How can a small helical protein grip a surface where greasy side chains lie among charged ones and helices give way to loops? It must cover nonpolar carbon without stranding polar groups away from water. The target posing this problem is a NUDIX hydrolase from Microbulbifer. Everything said here about structures and binding comes from computational prediction, not measurement.

Target: MQVYTLVYDLNQRVLISKKKVQNRWWGGSLSKSASRVNQAGQWALPGGGQERGESYEDAARREFLEETGVCLKNFEGGKEGLNILSNRKYTLIGFRLLPSELENIEKEINRLLSPSNIDALKPTGYRDIKDWELAEVKIVHKTTVISWLGQRQAISPVLDEVVPLSVGRYSQDIDWYLEMALEIKRNKYI

Starting binder: MKLTKKEKIQIVFEIYDELMEKVNAKLEYYGKQEDNDDKLREYFYLGRYYTNLGDDAIEIILK

In silico complex, binder last:
């Protein structure tokens, strides 16, 4: 089961993430070669595969921790998840934080993912981040998620890699992001 | 005047960004309304179509 994590607040704002193009830091260690990140260079939601015996809520917290370095259980609203959307293929779990908490984690995550470490082989807080898939995170209004997840981001030539516009963006996940974005827009608890 | 492959790719990205600006404006416009899921799907898939065109153009340039 693929589990996605939505961190949101009471001001109808949500946290989205931009994927790196490629990465060597997986599972808390450095791989011998770079591999392309799914949805390379595009906006997405944090997430990944549920582990055997793991609840959807625990999977959502674990994937968020592994990608961002933030432990959601440190926040009262991160102790229980809301099942926003679930079907046979994927599940979206939400965690409601205070607006100030959401702003603080945006700043801390972006510090840990820092652009000054783009050429680095390890993230800034490498002990906390297990899978360095993300380039940055951003707080957006819930009604704009569909436009962020629907747009293609140009890949910087500074990374010496040209990624075709469709690479990783219109994979089998594209209908999942569309339906998640529509649910985020209309859900009364977000 | 001859353009380099890099300059041609940059033009493709600029055109794509302008097309996606229009798509994103529609997504934001309909996103503020309660009952426009079909319009949101329509413009989301239009953005997919423009992305595929841009990808095809880059592939041609890189040949």
């Amino acid at each position: 089961m693929q589990v996605y994590t939505l961190v949101y607040d009471l001001n109808q704002r949500v946290l989205i993430s931009k994927k790196k193009v490629q990465n060597r830091w997986w599972g808390g260690s450095l791989s011998k070669s770079a591999s392309r990140v799914n949805q390379a260079g595009q906006w997405a939601l944090p997430g990944g595969g549920q582990e055997r015996g793991e609840s959807y809520e625990d999977a959502a917290r674990r994937e968020f921790l592994e990608e961002t370095g933030v432990c959601l259980k440190n926040f009262e609203g991160g102790k229980e998840g809301l099942n926003i959307l679930s079907n046979r293929k994927y599940t979206l779990i939400g965690f409601r934080l205070l607006p100030s908490e959401l702003e603080n984690i945006e700043k801390e995550i972006n510090r840990l993912l820092s652009p000054s470490n783009i050429d680095a082989l390890k993230p800034t807080g490498y002990r906390d981040i297990k899978d360095w898939e993300l380039a940055e995170v951003k707080i957006v209004h819930k009604t704009t998620v569909i436009s962020w997840l629907g747009q293609r981001q140009a890949i910087s030539p500074v990374l010496d890699e040209v990624v075709p516009l469709s690479v990783g963006r219109y994979s089998q996940d594209i209908d999942w992001y569309l339906e998640m974005a529509l649910e985020i827009k209309r859900n009364k608890y977000i | 005047m001859k353009l380099t492959k890099k300059e041609k790719i940059q033009i493709v990205f600029e055109i794509y960004d302008e097309l996606m600006e229009k798509v994103n404006a529609k997504l934001e416009y309909y996103g503020k309304q309660e009952d426009n899921d079909d319009k949101l799907r329509e413009y989301f898939y239009l953005g997919r179509y423009y992305t595929n065109l841009g990808d095809d153009a880059i592939e041609i340039i890189l040949k």

The binder has two helices joined by a loop. Residues numbered up to 63 are the binder's, and those above 100 are the target's. Each mutant is compared with the parent sequence, the best design so far.

Does mutating Leu40 to His and Gly54 to Tyr favour binding or disfavour it?

Prediction: Strongly disfavours it. In the parent, Leu40 of the second helix rests against Ile146, Leu182 and Lys185, while Gly54 has no stable partner. Polar histidine may suit that largely greasy patch poorly, but the mutant cannot be placed reliably, leaving the cause uncertain.

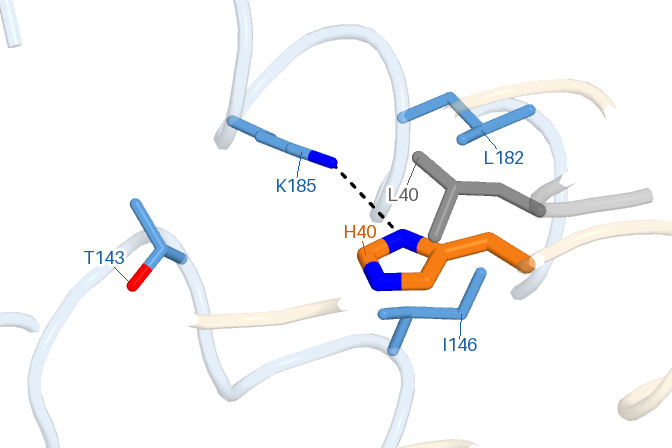
Leu40 to His near Ile146, Leu182 and Lys185, with the old side chain gray, the new one orange and target residues blue. Here and below, any dashes link polar atoms that lie close in one sampled model; the description keeps to bonds found in a majority of the models.

Does mutating Tyr16 to Glu, Glu28 to Ala, Phe44 to Glu and Tyr45 to Trp render the binder less effective?

Prediction: Yes, far less effective. No dependable complex emerges. The parent's Phe44 nestles among Ile146, Gly150, Ile174 and Leu178, where burying a carboxylate would probably be costly. Also removed are Tyr16, which hydrogen-bonds to the Arg152 backbone, and Tyr45, which bonds to Asp175. Glu28 only grazes Ser147.

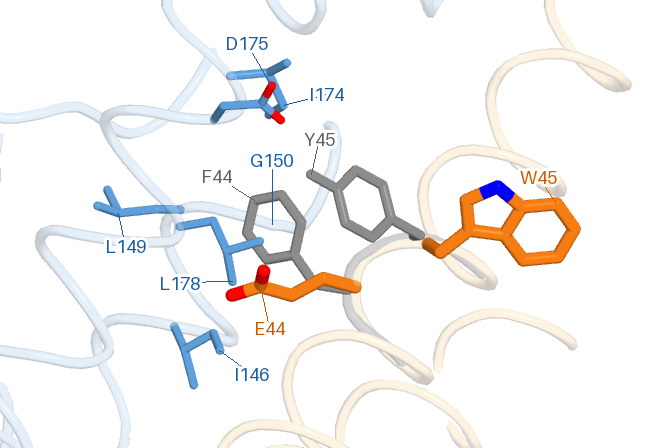
Phe44 to Glu and Tyr45 to Trp, overlaid on the parent's pose near Ile146, Ile174, Asp175 and Leu178.

In which direction does mutating Leu40 to Gln and Arg41 to Lys shift affinity?

Prediction: Downward. Gln40 keeps touching Ile146 and Leu182 and hydrogen-bonds to Lys185. Lys41 still lies against Leu178 and Leu182 but lacks arginine's salt bridge to Glu179. The lost bridge, the added polarity at position 40, or both may be responsible.

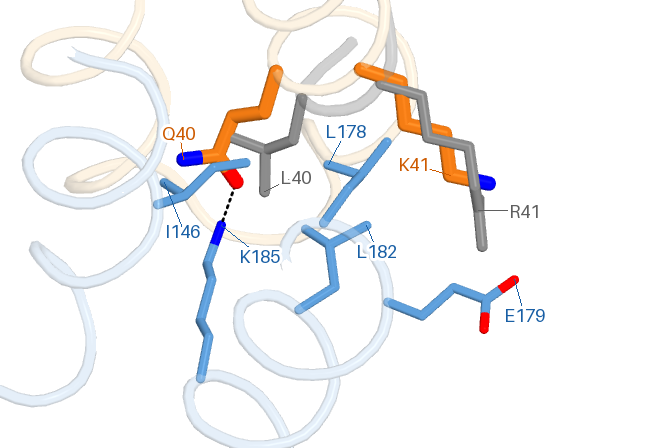
Leu40 to Gln and Arg41 to Lys beside Ile146, Glu179, Leu182 and Lys185.

Does binding survive Phe13 to Asn and Phe44 to Trp intact?

Prediction: Yes, and it improves. Trp44 retains the phenylalanine's contacts and also reaches Leu149 and Tyr177, suggesting that the larger ring fills this hydrophobic pocket better. In the first helix, position 13 trades Ala154 for Ile155. The separate contributions are unknown, and both mutations enter the parent sequence.

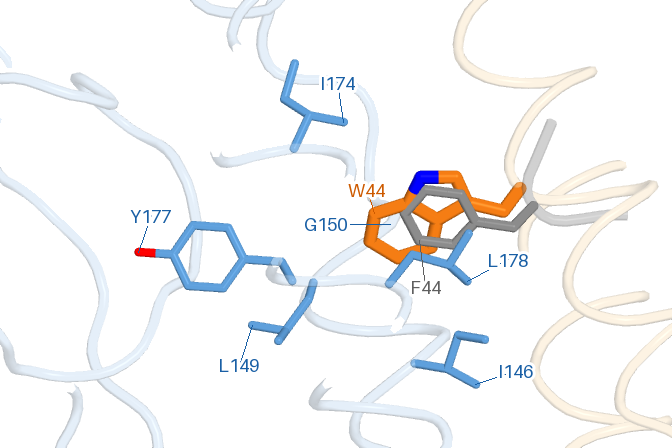
Phe44 to Trp among Ile146, Leu149, Ile174, Tyr177 and Leu178.

Do Lys6 to Asn, Leu27 to Glu, Arg41 to Tyr and Gly54 to Ser favour binding or disfavour it?

Prediction: They disfavour it heavily. The mutant finds no convincing placement. Glutamate puts charge where Leu27 covers Ile146 and Ser147, and tyrosine cannot reproduce Arg41's salt bridge, so either could be harmful. Lys6 and Gly54 have no lasting contacts to lose.

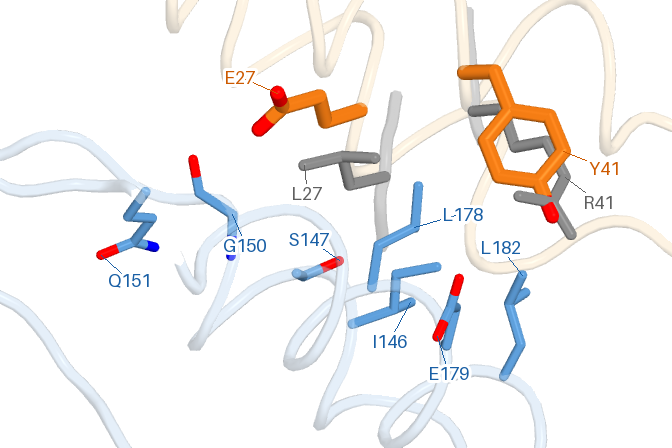
Arg41 to Tyr and Leu27 to Glu with Ile146, Ser147, Glu179 and Leu182.

Does mutating Arg41 to Asn and Ile58 to Leu make the binder less effective?

Prediction: Yes, less effective. Short, neutral Asn41 merely brushes Leu178, giving up Glu179 and Leu182. Position 58 moves from Ile155 and Pro164 to Leu165. The loss of arginine's reach and charge is a plausible cause.

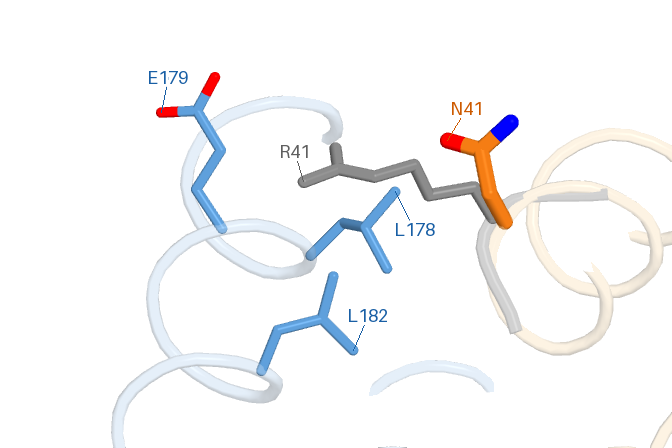
Arg41 to Asn near Leu178, Glu179 and Leu182.

Which way does affinity move with Glu28 to Lys, Glu34 to Met, Asp37 to Ser and Arg41 to Gln?

Prediction: Sharply downward. The binder adopts a different pose, with Gln41 skimming Pro123 and the other new side chains making no sustained contact. Glu28 and Glu34 offer only glancing contacts in the parent, but the salt bridges from Asp37 to Arg186 and Arg41 to Glu179 may help hold it in place.

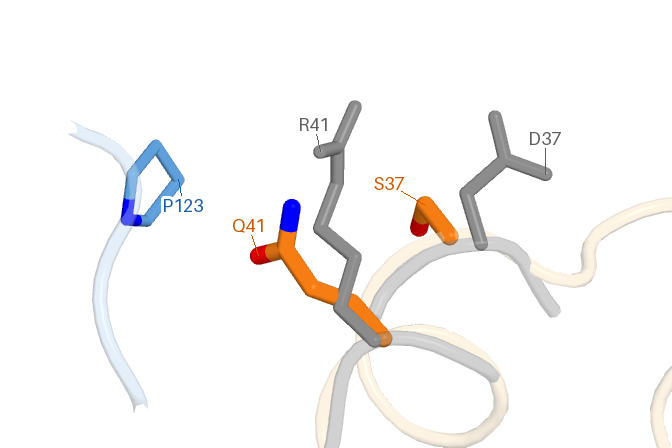
Arg41 to Gln and Asp37 to Ser near Pro123, with the old binder overlaid on the new pose.

Does binding survive Asp17 to Asn and Arg41 to Leu intact?

Prediction: No, it weakens. Position 17 goes from no regular contact to a light touch on Ala154. Leu41 lies against Leu178 but cannot pair with Glu179. Greasy contact seems insufficient here, even though it removes a positive charge from near Arg186.

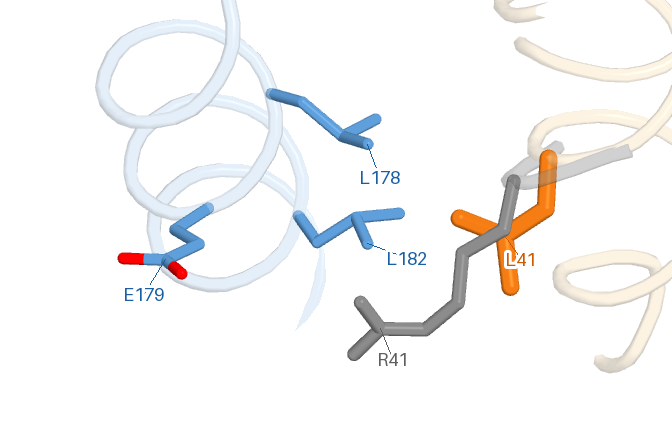
Arg41 to Leu beside Leu178, Glu179 and Leu182.

Do Lys6 to Glu, Asn24 to Gln, Leu40 to His and Asp55 to Glu favour binding or disfavour it?

Prediction: They disfavour it greatly. No trustworthy complex forms. In the parent, Lys6 is unengaged, Asn24 meets Gln151, and Asp55 grazes Ile155 and Arg169. Histidine at position 40 again accompanies a severe drop, making it a suspect, though it is never tested alone.

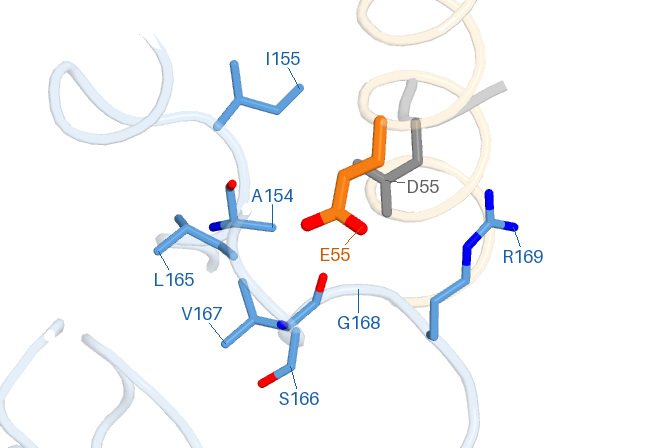
Asp55 to Glu near Ile155, Val167 and Arg169.

Do Asn24 to His, Gln33 to Ile, Gly54 to Tyr and Asp56 to Pro render the binder less effective?

Prediction: No, more effective. His24 keeps Gln151 and adds a hydrogen bond to the Ser147 backbone. Tyr54 covers Ala154 and Val167, which glycine leaves untouched, and Ile33 preserves the loop's backbone bond to Lys185. Pro56 surrenders a salt bridge to Arg169, while Asp175 switches from Tyr45 to Arg48. The added contacts may outweigh the losses, and Tyr54 is evidently tolerable despite its presence in the first mutant. All these mutations join the parent sequence.

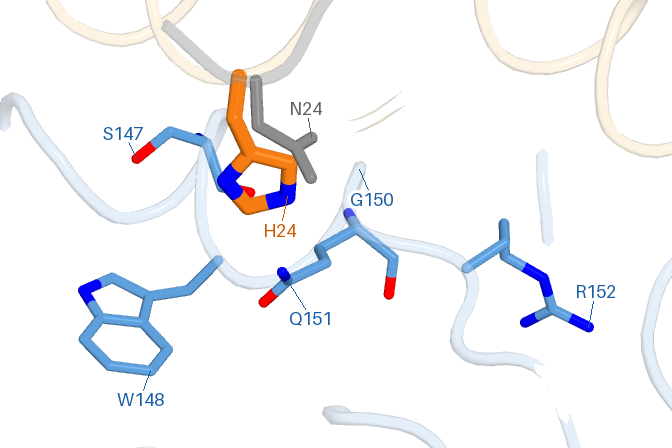
Asn24 to His beside Ser147 and Gln151.

In which direction do Met20 to Asp, Glu28 to Ile, Lys32 to Leu and Asp35 to Glu shift affinity?

Prediction: Steeply downward. The mutant has no credible docked position. The parent's Met20 lies along Gln151 and Arg152, whereas the other residues scarcely reach the target. Aspartate may be too short or too highly charged to replace it, but this is conjecture.

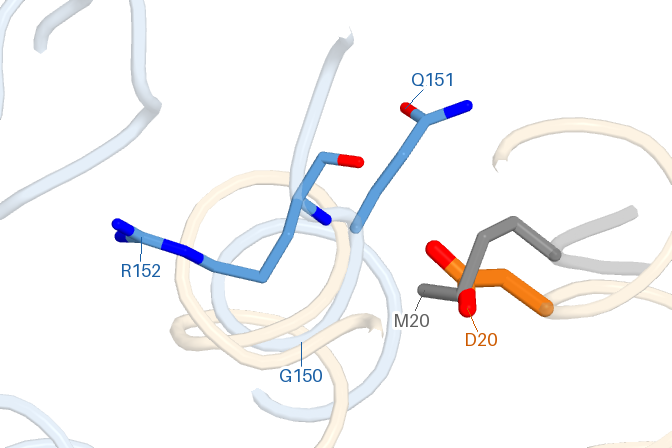
Met20 to Asp, overlaid on the parent's pose near Gln151 and Arg152.

Does binding come through Tyr16 to Trp, His24 to Gln, Ile33 to Glu and Glu34 to Leu intact?

Prediction: No, it weakens. Trp16 loses tyrosine's hydrogen bond to the Arg152 backbone and its contact with Ala154 and Val167. Gln24 still touches Ser147 and Gln151, but without histidine's hydrogen bond. Lys185 keeps its bond to the backbone at position 33 and gains links to Leu34 and Asp37, apparently too little compensation.

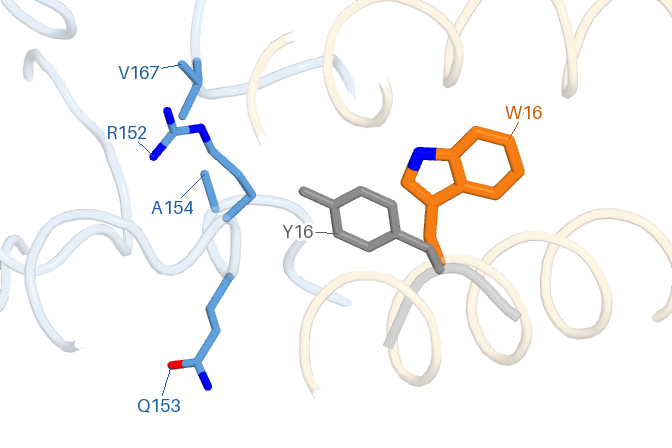
Tyr16 to Trp near Arg152, Ala154 and Val167.

Do Asn13 to Leu and Asn52 to Tyr favour binding or disfavour it?

Prediction: Neither, it seems. Position 13 only grazes Ala154 either way. Tyr52 newly reaches Gly168 and Tyr170, but Tyr54 slips off Val167, so gain and loss may cancel. The parent sequence stays.

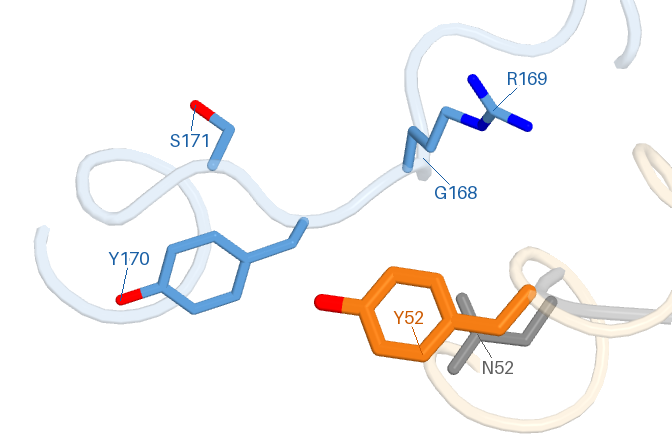
Asn52 to Tyr beside Gly168 and Tyr170.

Do Asn13 to Asp, Leu27 to Tyr, Lys32 to Arg and Leu62 to Ile make the binder less effective?

Prediction: Yes, less effective. Tyr27 touches Ser147 and Gly150 but abandons Ile146, perhaps forfeiting useful hydrophobic contact. Asp13 remains marginal, Arg32 loses a faint touch on Thr143, and position 62 stays unengaged.

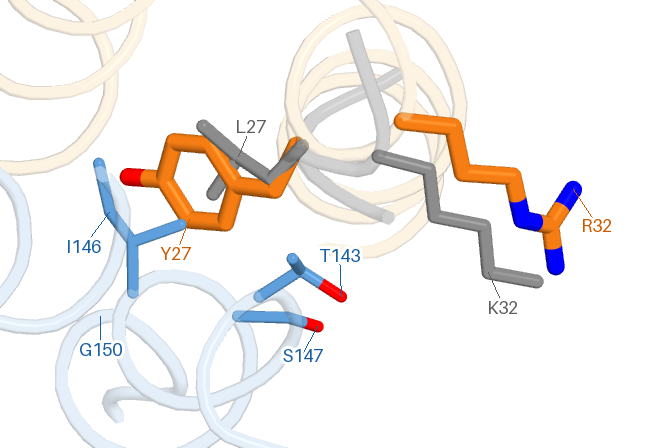
Leu27 to Tyr and Lys32 to Arg near Thr143, Ile146, Ser147 and Gly150.

Which way do Met20 to Gln, Glu28 to Lys, Lys32 to Thr and Arg48 to Val move affinity?

Prediction: Upward. Gln20 keeps Arg152 but leaves Gln151, Val48 keeps Tyr170 but drops the Asp175 salt bridge, and positions 28 and 32 remain peripheral. These local changes do not explain the gain. Elsewhere, Ile9 moves from Pro157 onto Val162, Val163 and Pro164, which may help, although Tyr16 and Tyr54 lose some packing. This mutant becomes the parent sequence.

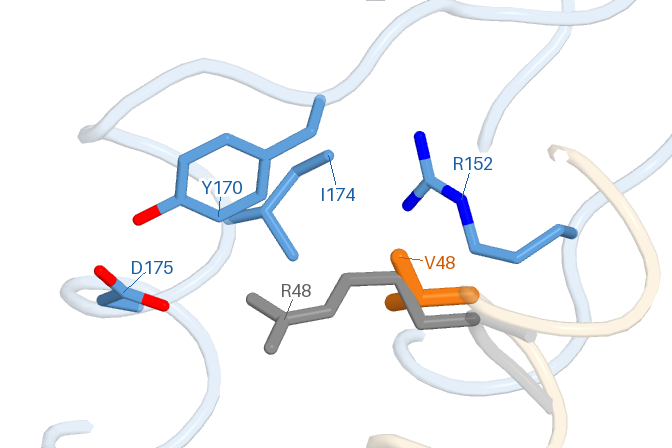
Arg48 to Val near Tyr170, Ile174 and Asp175.

Does binding survive Glu21 to Ser and Asn52 to Gln intact?

Prediction: Yes, intact and about the same. Position 21 has no stable partner before or after, and Gln52 merely brushes Tyr170. Both seem too peripheral to matter much, so the parent sequence is retained.

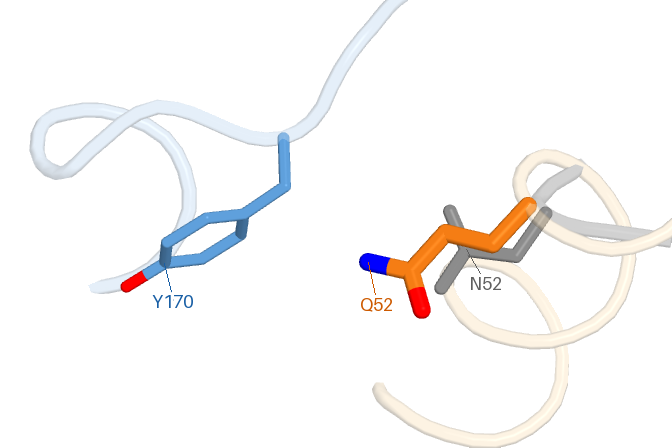
Asn52 to Gln near Tyr170.

The best design overall, predicted to bind far better than the starting binder, is: MKLTKKEKIQIVNEIYDELQEKVHAKLKYYGTIEDNDDKLREYWYLGVYYTNLYDPAIEIILK

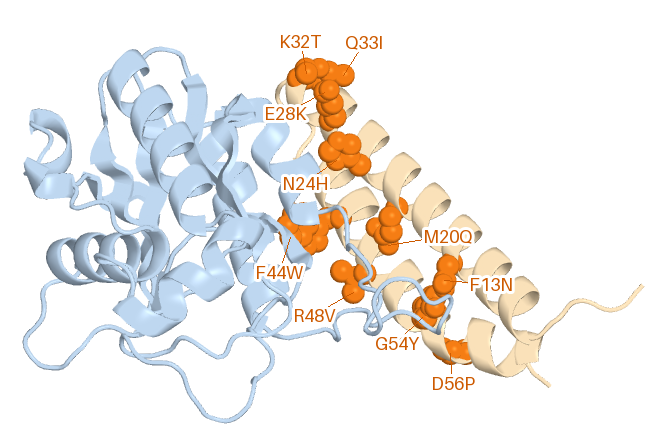
The final complex, with the target pale blue, the binder pale orange and side chains differing from the start as orange spheres.

What does this target want? Because the mutations come in groups, each preference is an inference. The predictions favour a large aromatic, Trp44, in the pocket formed by Ile146, Leu149, Ile174, Tyr177 and Leu178, flanked by aliphatic Leu27 and Leu40. At the charged rim they favour Arg41 facing Glu179 and Asp37 facing Arg186. Every mutant replacing Arg41 is predicted to bind worse, whereas the salt bridges from positions 48 and 56 appear dispensable.

They also favour rings that hydrogen-bond to the target's backbone: Tyr16 to Arg152, His24 to Ser147 and, in the final model, Tyr54 to Leu165. Nonpolar Ile9 and Ile58 cover the target loop around Pro164. The predictions argue against acidic residues at positions 20, 27 and 44, polar replacements for Leu40, and bulkier rings at positions 16 and 27.